Side-chain recognition between a minibinder and an HxlR-type protein

The target is a Bacteroidota protein containing an HxlR-type helix-turn-helix domain. Its site spans helices, strands and adjoining loops, and combines many basic side chains with a nonpolar patch.

Target sequence: MRKTTSTNFSNEEALAAICPMHNVMRVLGGRWKIALLYFIYQGHHRFGLLQKKMPFITTKMLSAQLKELEQDGLIHRKIYAEMPPRVEYSLTEKAQTLLPVLEDLYNWGERYIAVPA

The starting design is a helical minibinder of 83 residues: SKKAAIRREGRRRGLELVEELENDPEVSSDEAIDRFEQALYEFLAEVIRDVEPGDDFDAYLTEILDAALDLSHDRLDAVLARN

Backbone model:
Amino acid sequence: MRKTTSTNFSNEEALAAICPMHNVMRVLGGRWKIALLYFIYQGHHRFGLLQKKMPFITTKMLSAQLKELEQDGLIHRKIYAEMPPRVEYSLTEKAQTLLPVLEDLYNWGERYIAVPA
Amino acid sequence: SKKAAIRREGRRRGLELVEELENDPEVSSDEAIDRFEQALYEFLAEVIRDVEPGDDFDAYLTEILDAALDLSHDRLDAVLARN
């Protein structure tokens, strides 16, 4: 039988098993990941370029978000062994299939959700 | 171990960079980001030169990025915030 802290873990497991939207929010939730996917798609494919597009995110948070996106299979990290070498991020095939869905969500939000003052 | 050595060197380089940025009050946030990224690429170039056939290159890249960022995050973010 699970302890009190395990009860919260058990509920999360149950919800993950029966609610695809819960799993989507676990992977894409928060304020940064969707924007990062979009900026990488638009060609902002280096850490420095992403940081400049999002000056309000800390470097600590940006690094953590990129690592999570990579771990969830939404981005690739590529090393171009030229002189000097560079590291670029690109969307995986899985993430590319998500883009039309995100665009629809963006358009819905633009139409129906006010920007906070 | 090889991982430990890479982590140790990444830590050293991250701290050197942050100290340089802290001591340069005229550096802009954009320039600090560029210099941080350049320092990562310079360290990566050194790790690449030391890679032998059979080494797990992706593991070394992960160690480079983790080492550079783990040691300098709070101080680098403080530098970026002053501008």

On the target, the helices present F47, G48, Q51, K52, T59, K60, K67 and E70, the strands present R77, I79, R86 and V87, and the loops add R46, T58, A81, M83, P84 and P85. Every structure and outcome described here is computed, and none rests on a binding measurement. Each mutant is made from, and compared with, the best binder so far, called the parent sequence.

1. The edit is D to L at position 77, in helix 4, where the aspartate rests against target T58 and T59 and hydrogen-bonds to the backbone and side chain of T59. It is predicted to destabilize the complex severely. No reliable binding geometry emerges, probably because leucine, though similar in size, cannot accept those hydrogen bonds.

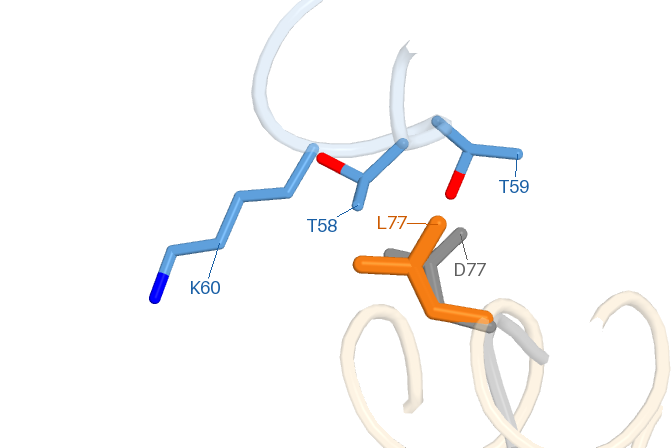
D to L at position 77, with the old side chain in gray, the new one in orange, and target T58, T59 and K60 in blue. Each close-up shows one of several predicted models, with close polar atoms joined by dashes; the text counts only contacts that most of the models share.

2. This mutant combines L to M at position 61 with D to I at position 74. The leucine, in helix 3, lies against target R77 and I79, while the aspartate only grazes target K60. The pair comes out far behind in the prediction. The binder cannot be placed with confidence, and the effects of the two edits cannot be separated.

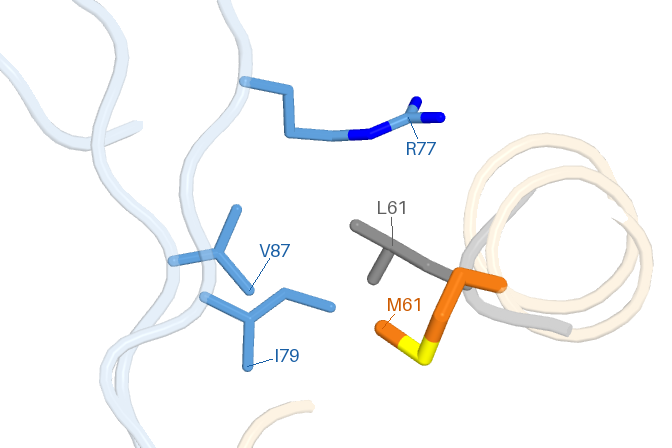
L to M at position 61, with target R77, I79 and V87.

3. I to Y at position 33 replaces a helix 2 side chain nestled against target G48, Q51 and K52. The predicted loss is large. The mutant has no dependable placement, which suggests that a long aromatic side chain fits poorly so close to the target helix.

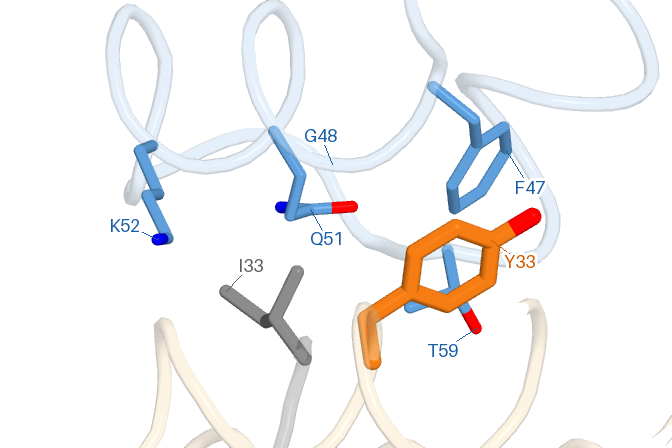
I to Y at position 33, with target G48, Q51 and K52.

4. E to V at position 37 alters a helix 2 glutamate that lies along target R46, forms a salt bridge with it and hydrogen-bonds to the backbone of target G48. The edit is predicted to be very harmful, leaving the arrangement of the complex uncertain. Short, nonpolar valine can replace neither polar interaction, which is the likely cause.

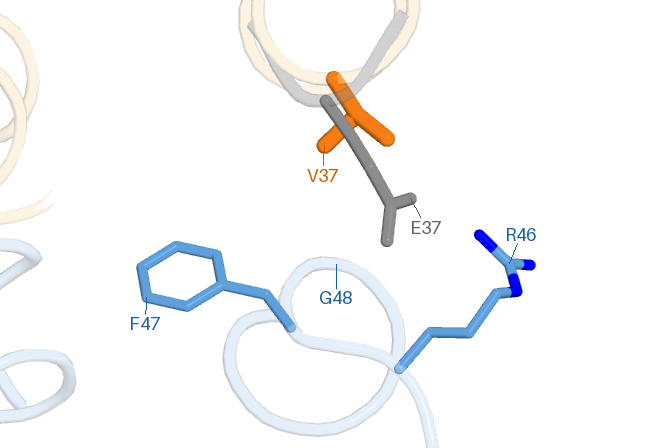
E to V at position 37, with target R46, F47 and G48.

5. Helix 4 receives D to L at position 74 and L to P at position 76. The aspartate brushes target K60, and the original leucine leans on target T59. Together the edits bring a large predicted loss, with no well-defined complex. Proline lacks a backbone amide hydrogen and may disrupt the helix, although removing an acid near target K60 could also matter.

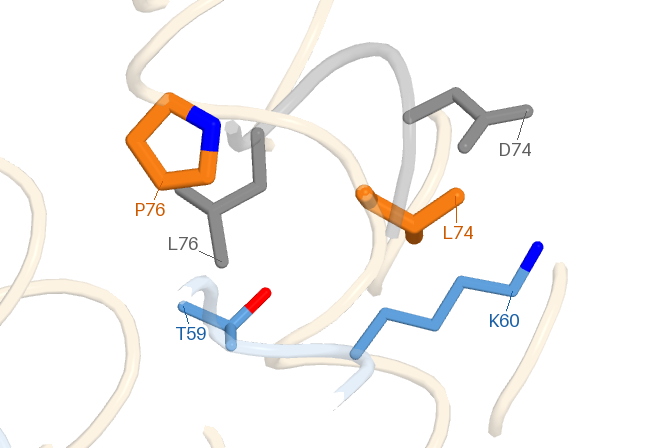
D to L at position 74 and L to P at position 76, with target T59 and K60.

6. D to Q at position 30 changes a helix 2 residue that touches target K52. The mutant comes out behind in the prediction, and its position on the target is uncertain. The aspartate forms no salt bridge, but its negative charge may still complement the nearby lysine in a way that neutral glutamine cannot.

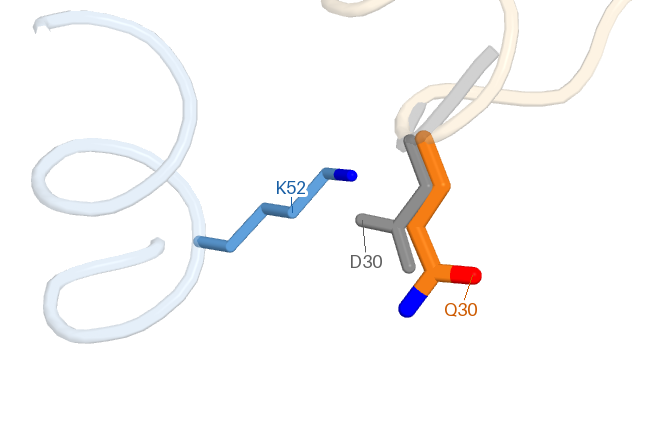
D to Q at position 30, with target K52.

7. F to L at position 57 exchanges a helix 3 ring that sits against target I79 for a smaller aliphatic group. The edit is predicted to stabilize the complex greatly, and this mutant becomes the parent sequence. Leucine keeps the I79 contact, binder I48 reaches target A81, and binder D58 gains a backbone hydrogen bond to target R77 while nearing the like charge of target E70. Packing is lost between binder L65 and target R77, and between binder D77 and target T59. The smaller side chain plausibly lets helix 3 settle better against the strands.

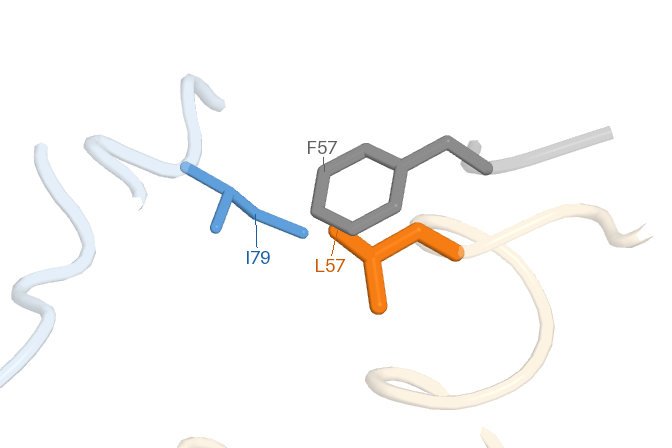
F to L at position 57, with target I79.

8. The edits are D to E at position 30 and D to Q at position 58. Binder D30 touches target K52, while binder D58, close to target E70, holds target R77 through a salt bridge and a backbone hydrogen bond. The combination is predicted to be very harmful. Binder E30 still meets K52, but Q58 shifts to target I79, touching it and bonding to its backbone. Despite some new contacts elsewhere, binder E37, L57 and L61 each lose packing. Losing the link from position 58 to target R77 may be responsible, though neither edit is tested alone.

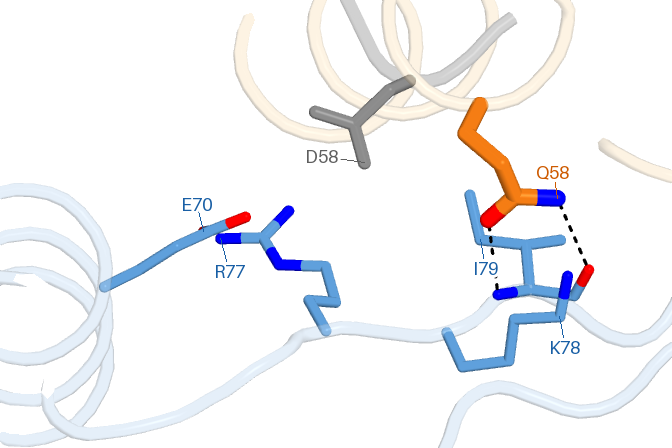
D to Q at position 58, with target E70, R77 and I79.

9. D to E at position 58 lengthens the acid paired with target R77 by one methylene group. The result is a predicted loss. Glutamate keeps the same interactions with R77 and remains near target E70, while binder A45 leaves target M83 and binder D77 regains packing against target T59. These contacts do not readily explain the outcome.

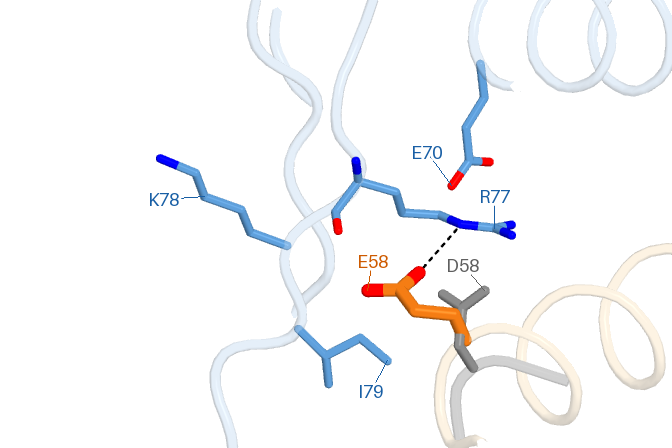
D to E at position 58, with target E70, R77 and I79.

10. D to S at position 70 removes a helix 3 acid that has only a glancing contact with target K60. In the prediction, this mutant falls far behind. Serine makes no lasting contact, and binder L69 loses target T59 as binder D77 packs against it again. Such small changes hardly account for the effect, but longer-range attraction to the basic site may contribute.

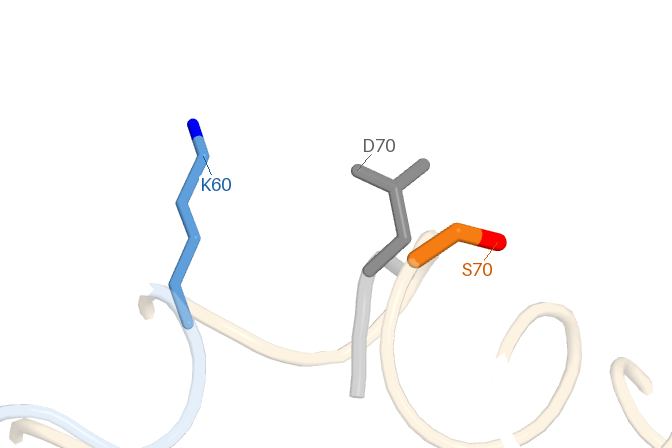
D to S at position 70, with target K60.

11. A to Q at position 45 is paired with D to L at position 66. The alanine fits against target M83 and P85, and the aspartate forms a salt bridge with target K67. The edits are predicted to destabilize the complex strongly, and no trustworthy arrangement is found. Crowding at the loop, loss of the charge pair, or both could be the reason.

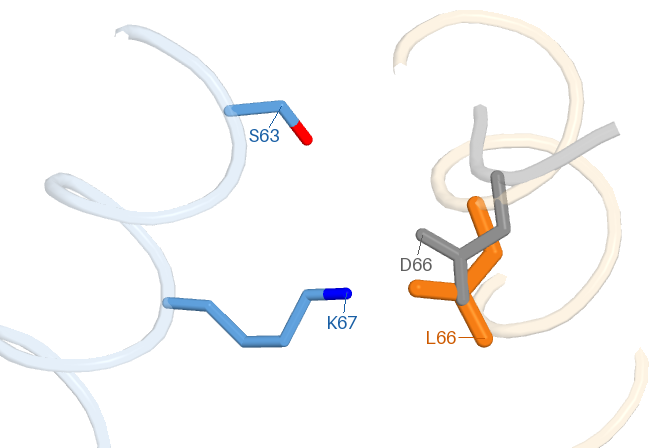
D to L at position 66, with target S63 and K67.

12. This mutant carries E to D at position 37 and D to A at position 77. Binder E37 engages target R46 and the G48 backbone, and binder D77 touches target T58 and hydrogen-bonds to T59. A large predicted loss follows, with the binding mode unresolved. The shorter acid may not reach both partners, and an alanine side chain cannot hydrogen-bond, but the share of each edit is unknown.

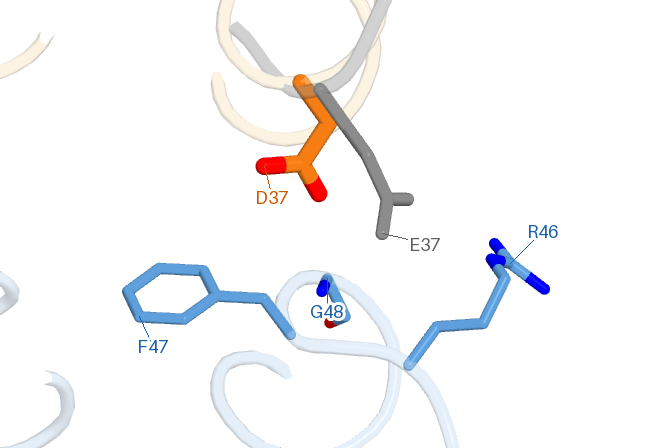
E to D at position 37, with target R46, F47 and G48.

13. Y to F at position 41 removes the hydroxyl from a helix 2 residue that lies on target P85, R86 and V87 and hydrogen-bonds to the V87 backbone. The edit is predicted to be harmless, with no clear gain, and is not carried forward. Phenylalanine loses the hydrogen bond but keeps the packing and adds target R46 and P84, while binder I33, A45 and I48 give up some contact. The ring appears to matter more than its hydroxyl.

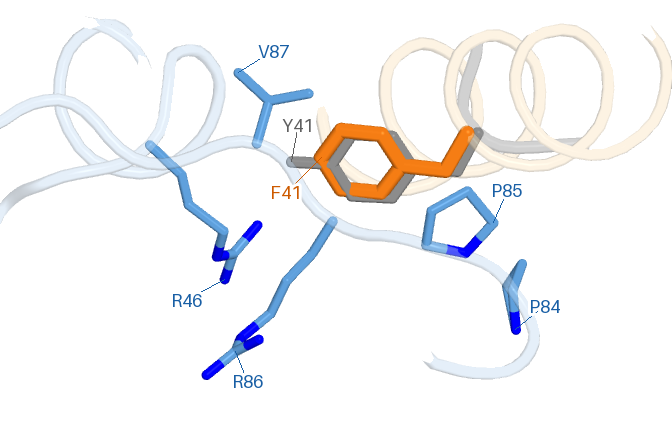
Y to F at position 41, with target R46, P84, P85, R86 and V87.

14. D to Y at position 34 and E to W at position 37 replace helix 2 acids that form salt bridges with target K52 and R46, respectively. The mutant comes out far behind in the prediction and has no convincing fit to the target. Added bulk and the loss of both charge pairs are likely causes, consistent with the result for valine at position 37.

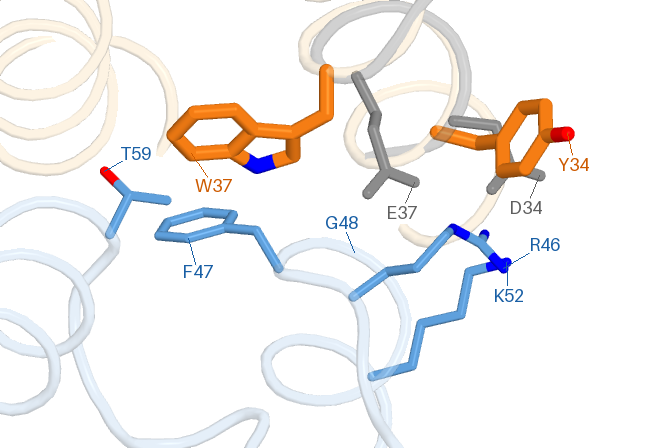
D to Y at position 34 and E to W at position 37, with target R46, G48 and K52.

15. A to F at position 45 enlarges the small helix 2 residue facing target M83 and P85. This is predicted to be highly harmful. Phenylalanine touches the same residues, while binder I33 loses target G48 and binder D77 regains packing on target T59. The contacts give no clear explanation, although a bulky ring against the loop might disturb the seating of helix 2.

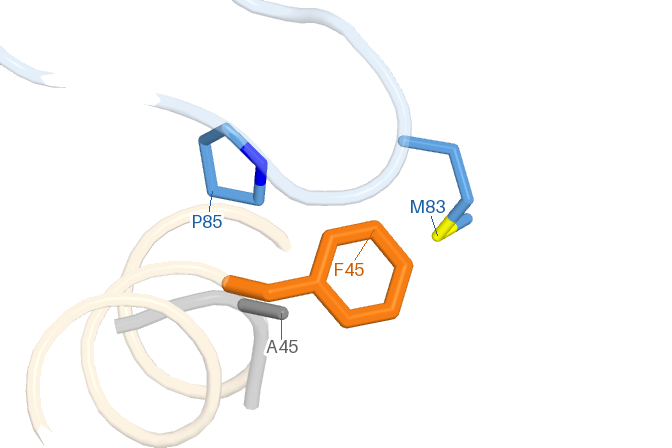
A to F at position 45, with target M83 and P85.

16. E to A at position 19 accompanies L to Y at position 61. The glutamate, in helix 1, has no persistent target contact, whereas the leucine meets target R77, I79 and V87. The mutant comes out ahead in the prediction and becomes the parent sequence. Tyrosine lies on R77 and V87 and binder L65 gains target F47, although binder I33 and A45 lose target G48 and M83, respectively. A ring may suit the flat guanidinium group of arginine, but alanine also favors helices, and neither edit can be credited alone.

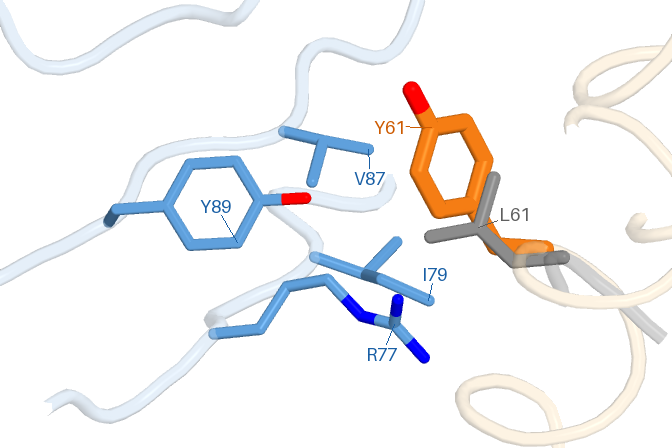
L to Y at position 61, with target R77, I79, V87 and Y89.

17. The edits are Q to W at position 38 and D to W at position 58. The glutamine skims target P84, and the aspartate has its salt bridge and backbone hydrogen bond with target R77. The predicted loss is large. Binder W38 lies against target P84 and R86, and binder W58 against R77 without the polar links. Binder E37 gains target F47, while binder I48 loses target P85. The added nonpolar contact may be a poor exchange for the charge pair, though either tryptophan could be at fault.

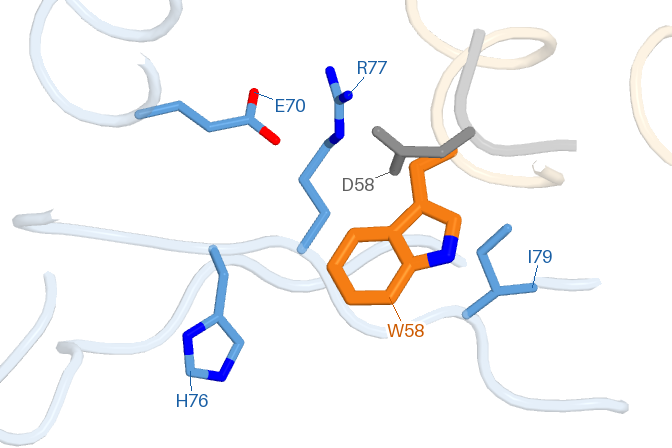
D to W at position 58, with target E70, H76, R77 and I79.

The best design is mutant 16, which comes out far ahead of the start in the prediction and has a confidently modelled interface. It carries E to A at position 19, F to L at position 57 and L to Y at position 61.

Final sequence: SKKAAIRREGRRRGLELVAELENDPEVSSDEAIDRFEQALYEFLAEVIRDVEPGDDLDAYYTEILDAALDLSHDRLDAVLARN

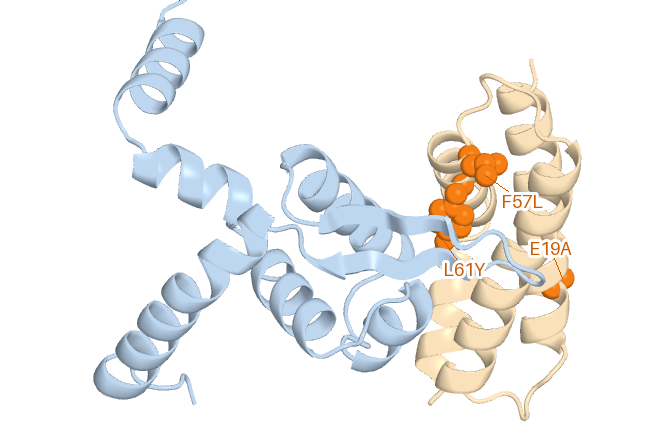
The whole final complex, with the target in pale blue, the binder in pale orange and the side chains that differ from the start as orange spheres.

The predictions favor a binder that meets this basic site with well-placed acids on helices 2, 3 and 4. Single edits support glutamate at position 37 for target R46 and the G48 backbone, aspartate at 77 for target T59, and aspartate at 58 for target R77, where even glutamate falls behind. They also support aspartates at 30 and 70, near target lysines. Binder D34 and D66 pair with target K52 and K67, but are changed only alongside other edits.

For packing, the predictions favor isoleucine over tyrosine at position 33, tyrosine or phenylalanine at 41 against target P85 to V87, and a small alanine at 45. Leucine is strongly preferred to phenylalanine at 57, although it is not among the final design's direct contacts, and tyrosine at 61 is favored in company with alanine at 19. The predictions argue against neutralizing the acids that face the target, adding bulk at positions 33 and 45 and, less certainly, placing proline in helix 4.